# Reading a toxin surface: charge, grease and a short helix

How do you hold a protein surface that is oily in one spot and charged in the next? The target here is a type II toxin-antitoxin system toxin of the PemK/MazF family, from Actinomycetota. Its binding site sets that problem along one helix, where Trp92, Ile98 and Phe102 offer greasy surface while Asp95, Asp96 and Arg99 carry charge. Beside the helix lie strand residues such as Val38, Ile40 and Ala73, and loops that expose both side chains and backbone. A binder has to match each patch with the right chemistry.

Nothing here was measured in a laboratory: the structures and the effects on binding are all computed.

Target sequence: MNRGDVYSIILPQNAGHEISGKRFAVILQSDAFLPRSVVIIAPTSQSARPIVLRPQIEIGGDITRVVLDQVRAVSIDRLKDHIGTIEVHEQWAIDDAIRALFGLN

Starting minibinder, 90 residues: MSPEERRELRREYVRRSTLARILEALLRILIAYGGGEYSSSDYGKSAEEALARLEELEAEFEAISPDDEDYDEVRSLARQAVAIARKIMQ

Folding the sequences together gives this model.
């Protein structure tokens, strides 16, 4: 499991407008930072409104958005199938969005 | 490829690899101190380790010759990252 890997995931239903149910998730954490029982992910959504924190990627030929304003830690048990790995330019777009989140210049 | 094009490609590669390391560390610190679902002592230890990694990265780039302008950007990023991490962890 590496940063940029895409997994299918089942997210819990929460109060509010957080993404829940069957989704794809992009892994934002490398194995270098244990423990491995919990991982940092961003969910994807095809219907997400386009904002700076929601860079576009392609999964299985379908266009979607990585919802970086809903980055969360989840149990590794919620990750089901490995779908693939995003391309380098997609990783760089995600990194640029996260850089902006932290205000790195 | 010209020497200038090769130098710029190297700078972009170094910047991108450095940024990835920095962002992962900052995300771990943010999640640990943001009061998320998995706020625990294990995550607190992970945040301290992430800060140590950022401080090591900052020290590595500070040790590289200050006249090597290929490293100016990553030294700045490392300094900013350490400052941000410490502010989150206060």
């Amino acid at each position: 499991m590496n940063r940029g890997d895409v997994y299918s995931i089942i997210l819990p239903q929460n109060a509010g407008h957080e993404i829940s149910g069957k989704r794809f998730a992009v892994i934002l954490q490398s194995d270098a930072f244990l423990p491995r029982s919990v991982v940092i992910i961003a969910p994807t959504s095809q219907s997400a409104r386009p904002i700076v924190l929601r860079p576009q990627i392609e999964i299985g030929g379908d266009i979607t958005r990585v919802v970086l304003d809903q980055v969360r830690a989840v149990s590794i048990d919620r990750l089901k199938d490995h779908i693939g790995t995003i391309e380098v330019h997609e990783q760089w777009a995600i990194d640029d969005a996260i850089r902006a989140l932290f205000g790195l210049n | 490829m010209s020497p200038e094009e090769r130098r710029e490609l190297r700078r972009e590669y170094v910047r991108r690899s450095t940024l990835a390391r920095i962002l992962e560390a900052l995300l771990r610190i943010l999640i640990a101190y943001g009061g998320g679902e998995y706020s625990s002592s294990d995550y607190g230890k992970s945040a301290e380790e992430a800060l140590a990694r950022l401080e090591e990265l900052e020290a590595e780039f500070e040790a590289i010759s200050p006249d090597d302008e290929d490293y100016d950007e990553v030294r700045s990023l490392a300094r900013q990252a350490v400052a941000i991490a410490r502010k989150i962890m206060q």

In the starting model, the binder's first helix lies against the target's helix and the loop around Ser30. The binder's Tyr38 and Tyr43, in a loop, reach the strands, and its third helix meets the target's end at Leu104 and Asn105. Each mutant below is compared with the parent, the best design up to that point.

## Arginine 16 to histidine with glutamine 80 to histidine

Claim: the mutant carrying both substitutions and the parent bind the target about equally. True or false?

Prediction: False; the mutant binds far worse, so the parent stays.

In the parent, binder Arg16 lies against target Trp92 and forms a salt bridge with target Asp96. His16 keeps the tryptophan contact but loses the salt bridge. At the other end, His80 keeps the hydrogen bond to the backbone of target Asn105 and adds packing on Leu104 and Asn105. The lost charge pairing is a plausible cause, but the two substitutions were not tested apart.

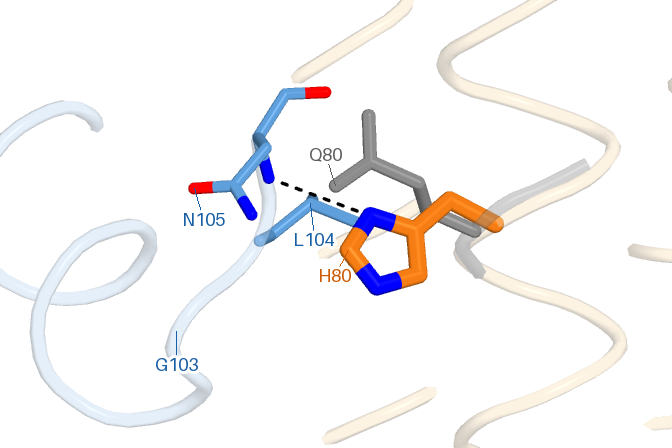
Glutamine 80 to histidine beside target Gly103, Leu104 and Asn105, with the old side chain in gray, the new one in orange and the target's residues in blue. The close-ups each come from a single predicted structure, whose polar contacts are dashed; the discussion ignores those that don't recur across predictions.

## Tyrosine 38 to phenylalanine

Is tyrosine 38 to phenylalanine deleterious to binding of the target?

Prediction: No, it is neutral, and the parent is kept.

Binder Tyr38 sits in a loop, against target Val38, Ala73, Val74 and Ser75, with a hydrogen bond to the backbone of Ser75. Phe38 has no hydroxyl, and both that bond and the Ser75 packing disappear. The ring still covers the two valines and the alanine. The likely reading is that the aromatic surface matters more here than the hydroxyl.

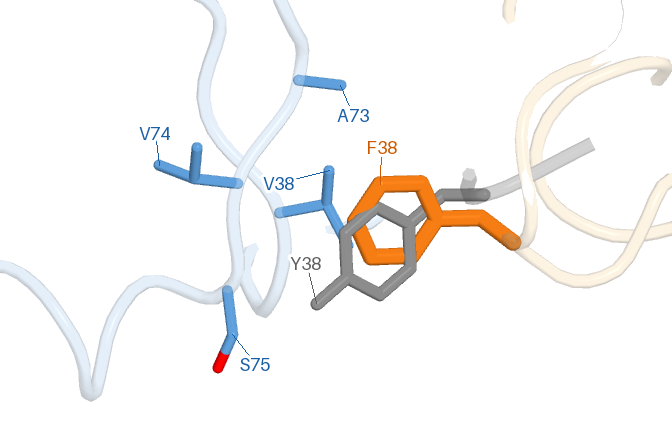
Tyrosine 38 to phenylalanine, with target Val38, Ala73, Val74 and Ser75.

## Leucine 23 to asparagine with arginine 28 to leucine

Does this pair of substitutions leave the binder's affinity intact?

Prediction: No, affinity increases, and this mutant becomes the new parent.

Both positions are on the binder's first helix. Leu23 packs on target Asp95 and Ile98; Asn23 keeps the isoleucine contact and makes a hydrogen bond to the backbone of Asp95. Arg28 packs on target Gln29 and Phe33 and bonds to the backbone of Phe33. Leu28 gives up that bond and packs on Phe33 and Leu34 instead. Each change plausibly suits its surroundings, polar beside Asp95 and greasy beside Phe33, but the gain belongs to the pair.

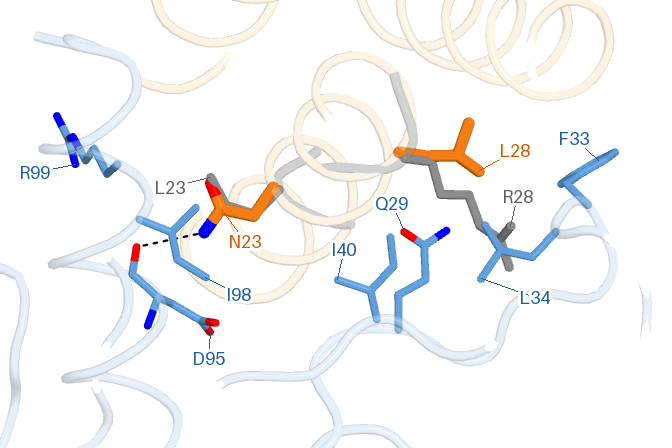
Leucine 23 to asparagine and arginine 28 to leucine, with target Gln29, Phe33, Leu34, Ile40, Asp95, Ile98 and Arg99.

## Isoleucine 31 to arginine

Is binding to the target preserved, improved or reduced following isoleucine 31 to arginine?

Prediction: Reduced, so the parent is retained.

Binder Ile31, on the first helix, packs on target Ile40, Val71 and Arg72. Arg31 holds on to Ile40 alone. A charged side chain is probably a poor match for the greasy surface of Ile40 and Val71, and target Arg72 brings a positive charge of its own.

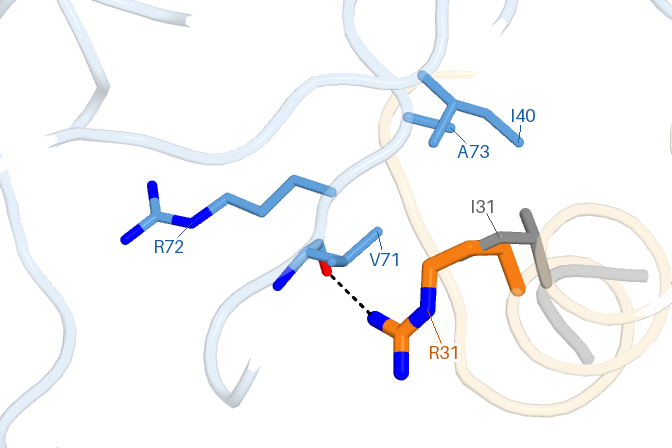
Isoleucine 31 to arginine, with target Ile40, Val71, Arg72 and Ala73.

## Glutamate 12 to tryptophan with arginine 53 to phenylalanine

Claim: the mutant with both substitutions and the parent bind the target about equally. True or false?

Prediction: True, about equally; the parent does not change.

Position 12 is near the start of the binder's first helix, and glutamate and tryptophan alike pack on target Trp92. Position 53 is on the second helix, where arginine and phenylalanine alike pack on target Phe33. Elsewhere, binder Tyr43 trades target Pro35 for Leu34, and binder Gln80 loses its packing on Leu104. With the main partners unchanged, a flat result is unsurprising, though opposing effects within the pair could be hidden.

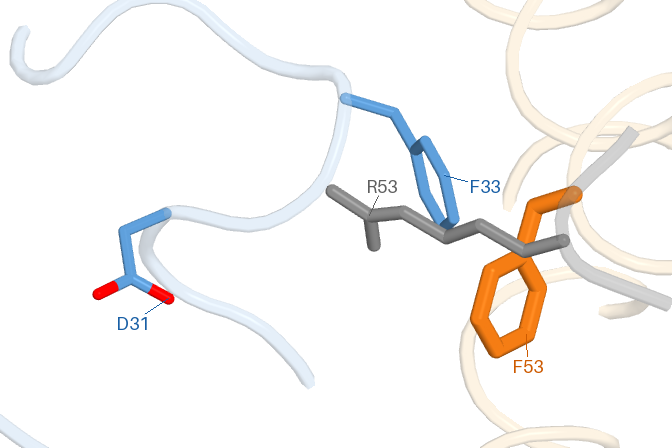
Arginine 53 to phenylalanine, with target Asp31 and Phe33.

## Isoleucine 22 to valine

Is isoleucine 22 to valine deleterious to binding of the target?

Prediction: No, it is neutral, and the parent stays in place.

Binder Ile22 makes only a marginal contact with target Leu104, and so does Val22. The substitution trims a small amount of greasy surface where little was in use, which probably explains the indifference. Around it, binder Leu26 and Leu77 pick up packing on Leu104 while Gln80 loses its own.

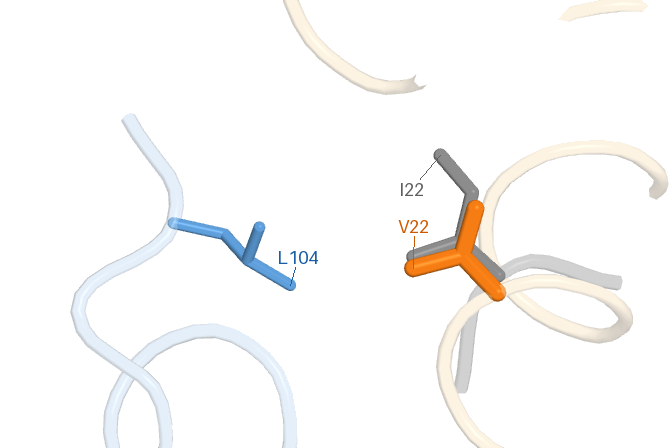
Isoleucine 22 to valine, with target Leu104.

## Leucine 26 to tryptophan

Does leucine 26 to tryptophan leave the binder's affinity intact?

Prediction: No, affinity drops sharply, and the parent is kept.

Binder Leu26, on the first helix, packs on target Phe102. Trp26 does too, so its own contact does not reveal the problem. The losses are nearby: binder Leu27 no longer packs on Phe102, and binder Glu12 leaves target Trp92. The larger side chain may disturb its neighbors, but that is an inference.

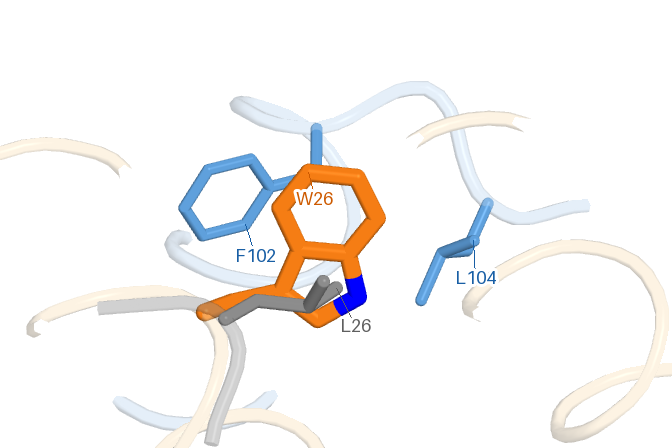
Leucine 26 to tryptophan, with target Phe102 and Leu104.

## Arginine 53 to methionine

Is binding to the target preserved, improved or reduced following arginine 53 to methionine?

Prediction: Preserved; the parent carries on unchanged.

Like arginine, Met53 packs on target Phe33 from the binder's second helix. Binder Tyr43 again swaps Pro35 for Leu34. Removing the positive charge at position 53 makes no predicted difference by itself, which suggests that the charge is not earning much there.

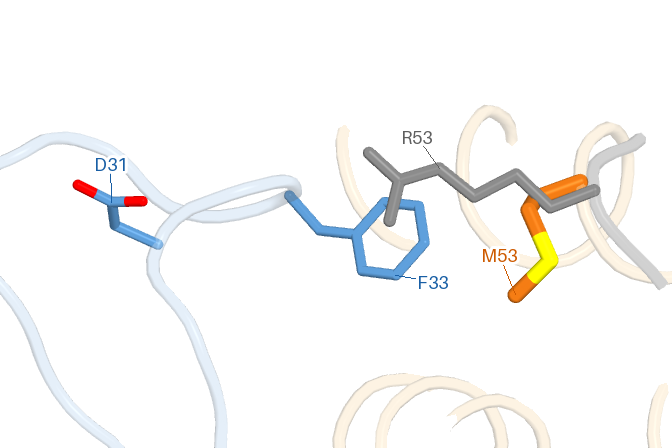
Arginine 53 to methionine, with target Asp31 and Phe33.

## Glutamine 80 to arginine

Claim: the glutamine 80 to arginine mutant and the parent bind the target about equally. True or false?

Prediction: False; the mutant binds worse, and the parent remains.

Binder Gln80, on the third helix, packs on target Leu104 and Asn105 and bonds to the backbone of Asn105. Arg80 keeps that bond and adds another to the backbone of Gly103, but it no longer packs on Asn105. Binder Glu12 also loses target Trp92. On paper the extra hydrogen bond looks like a gain, so the contacts do not clearly explain the decline.

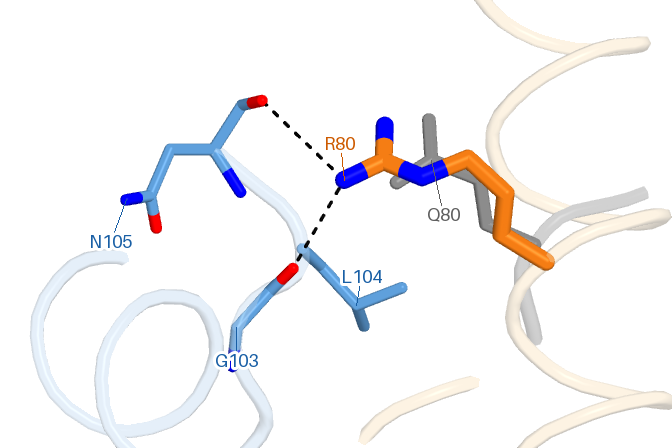
Glutamine 80 to arginine, with target Gly103, Leu104 and Asn105.

## Leucine 26 to isoleucine

Is leucine 26 to isoleucine deleterious to binding of the target?

Prediction: Yes, strongly deleterious; the parent holds its place.

This mutant has no reliably predicted placement on the target, so there are no new contacts to compare with leucine's packing on Phe102. Isoleucine has the same number of atoms as leucine and is just as greasy, but it branches closer to the backbone. Bulk alone therefore cannot account for the sensitivity of position 26; side-chain shape probably matters as well.

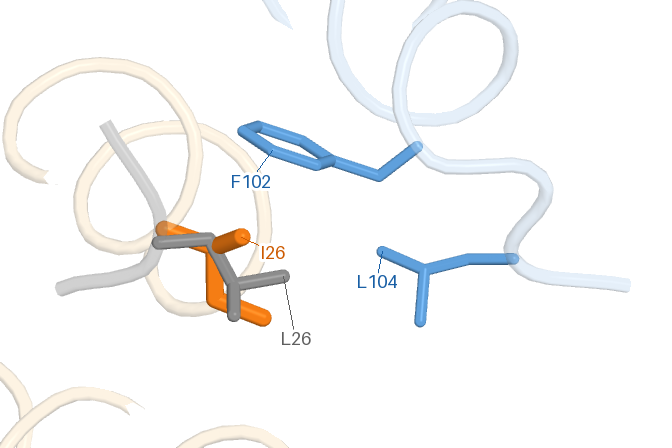
Leucine 26 to isoleucine, laid onto the earlier design's pose, with target Phe102 and Leu104.

## Leucine 19 to arginine with tyrosine 38 to lysine

Does this pair of substitutions leave the binder's affinity intact?

Prediction: No, affinity drops sharply, and the parent is unchanged.

Binder Leu19 packs on target Asp95 and Arg99. Arg19 still touches Arg99, but now sets one positive charge near another. Binder Tyr38 packs on target Ala73, whereas Lys38 has no steady contact. The salt bridge between binder Glu73 and target Arg99 also disappears. Charge repulsion and lost aromatic surface are both reasonable suspects, and the pair does not say which matters more.

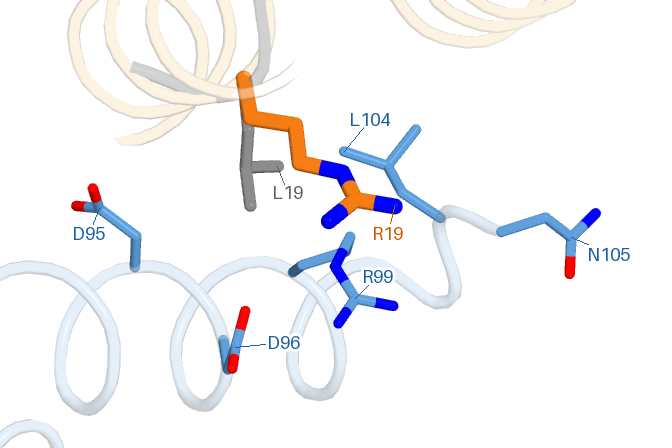
Leucine 19 to arginine, with target Asp95, Asp96, Arg99, Leu104 and Asn105.

## Isoleucine 29 to leucine with serine 46 to leucine

Is binding to the target preserved, improved or reduced following these two substitutions?

Prediction: Preserved, with no change of parent.

Position 29 has no steady target contact with either side chain. In a binder loop, Ser46 bonds to the backbone of target Phe33; Leu46 instead packs on Phe33 and Leu34. A polar contact is exchanged for a greasy one, and the two may roughly balance.

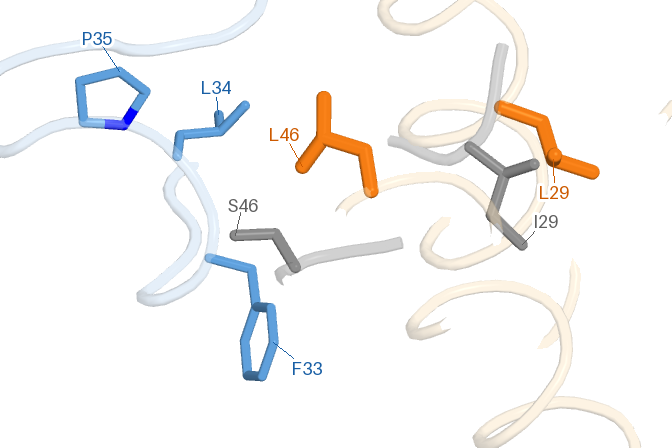
Serine 46 to leucine and isoleucine 29 to leucine, with target Phe33, Leu34 and Pro35.

## Asparagine 23 to aspartate

Claim: the asparagine 23 to aspartate mutant and the parent bind the target about equally. True or false?

Prediction: False; the mutant binds far worse, so the parent stands.

Binder Asn23 bonds to the backbone of target Asp95 and packs on Ile98. Asp23 is almost the same size and keeps the isoleucine contact, but the hydrogen bond is gone and its negative charge sits near that of Asp95. Repulsion between like charges is the likely reason.

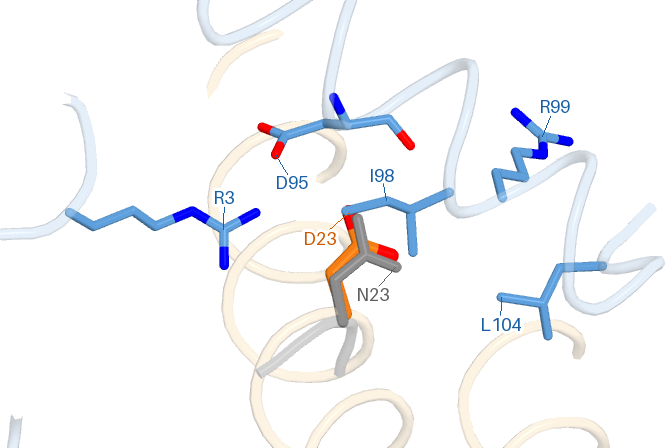
Asparagine 23 to aspartate, with target Arg3, Asp95, Ile98, Arg99 and Leu104.

## Arginine 53 to glutamate

Is arginine 53 to glutamate deleterious to binding of the target?

Prediction: No; it is advantageous, and this mutant becomes the new parent.

Binder Arg53 packs on target Phe33, while Glu53 has no steady target contact. Other changes accompany it: binder Asp42 gains hydrogen bonds with target Ser37, while binder Ser46 loses its bond to the backbone of Phe33 and Leu28 its packing on Leu34. The direct contacts do not explain the gain. Nor does simply removing the positive charge, since methionine does that without benefit.

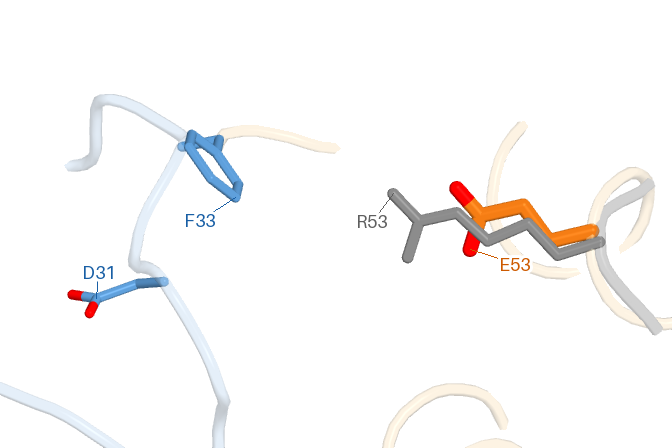
Arginine 53 to glutamate, with target Asp31 and Phe33.

## Leucine 26 to methionine with leucine 77 to phenylalanine

Does this pair of substitutions leave the binder's affinity intact?

Prediction: No, affinity drops sharply, and the parent is retained.

In the parent, binder Leu26 packs on target Phe102, and binder Leu77, on the third helix, packs on target Arg99. The mutant has no dependable predicted placement, so its contacts cannot be read. Both substitutions stay greasy while changing shape, and the result cannot be assigned to either one.

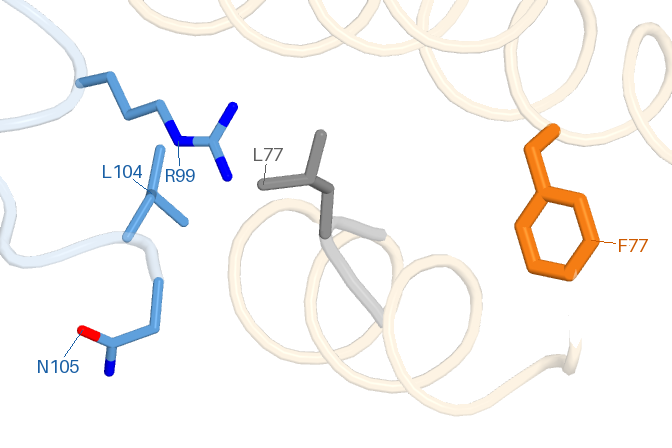
Leucine 77 to phenylalanine, laid onto the earlier design's pose, with target Arg99, Leu104 and Asn105.

## Glutamate 24 to tryptophan

Is binding to the target preserved, improved or reduced following glutamate 24 to tryptophan?

Prediction: Reduced, and by a large margin; the parent stays.

Binder Glu24, on the first helix, packs on target Gln29 and Ser30 and makes hydrogen bonds to Ser30's side chain and backbone. Trp24 keeps the packing and adds Phe33, but both bonds vanish. The bonds between binder Asp42 and target Ser37 go as well. Greasy surface probably cannot replace the polar pairing at Ser30.

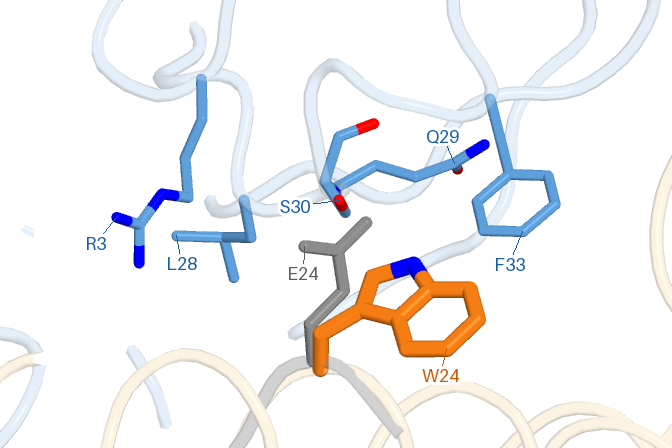
Glutamate 24 to tryptophan, with target Arg3, Leu28, Gln29, Ser30 and Phe33.

## The best design

The best design carries asparagine 23, leucine 28 and glutamate 53, and is predicted to bind far better than the starting minibinder.

Final sequence: MSPEERRELRREYVRRSTLARINEALLLILIAYGGGEYSSSDYGKSAEEALAELEELEAEFEAISPDDEDYDEVRSLARQAVAIARKIMQ

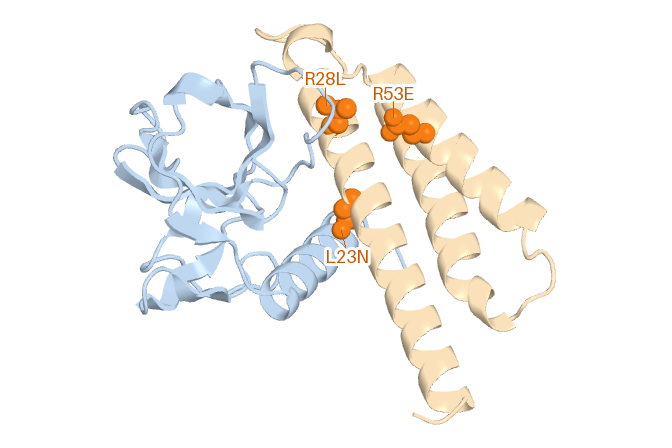
The whole final complex, with the target in pale blue, the binder in pale orange and the side chains that differ from the start as orange spheres.

## What this target wants from a binder

The predictions favor a first helix that changes character along its length. Facing target Phe102, position 26 wants leucine: tryptophan and isoleucine each cost a great deal, and methionine fails in company with another change. Facing Ile40, position 31 wants a greasy side chain rather than arginine.

Polar positions need equal care. Position 23 favors asparagine, neutral and able to bond to the backbone of target Asp95; aspartate there is heavily penalized. Position 24 favors glutamate, which pairs with Ser30. On the third helix, glutamine at position 80 is favored over arginine, while histidine there was tried only alongside a change at position 16. Keeping arginine 16, with its salt bridge to Asp96, looks prudent on the same uncertain evidence.

At position 38 an aromatic ring seems sufficient, with or without its hydroxyl. Lysine there and arginine at position 19 failed together, so either might be the culprit. Position 53 is forgiving and does best with glutamate, for reasons the contacts leave open. Position 22 accepts a small trim.

Above all, avoid placing a negative charge beside Asp95, putting a charge against the greasy strand surface, or giving up the hydrogen bonds at Ser30 for more grease. An added contact is not automatically a predicted gain: arginine 80 and tryptophan 24 each acquire one and still lose ground.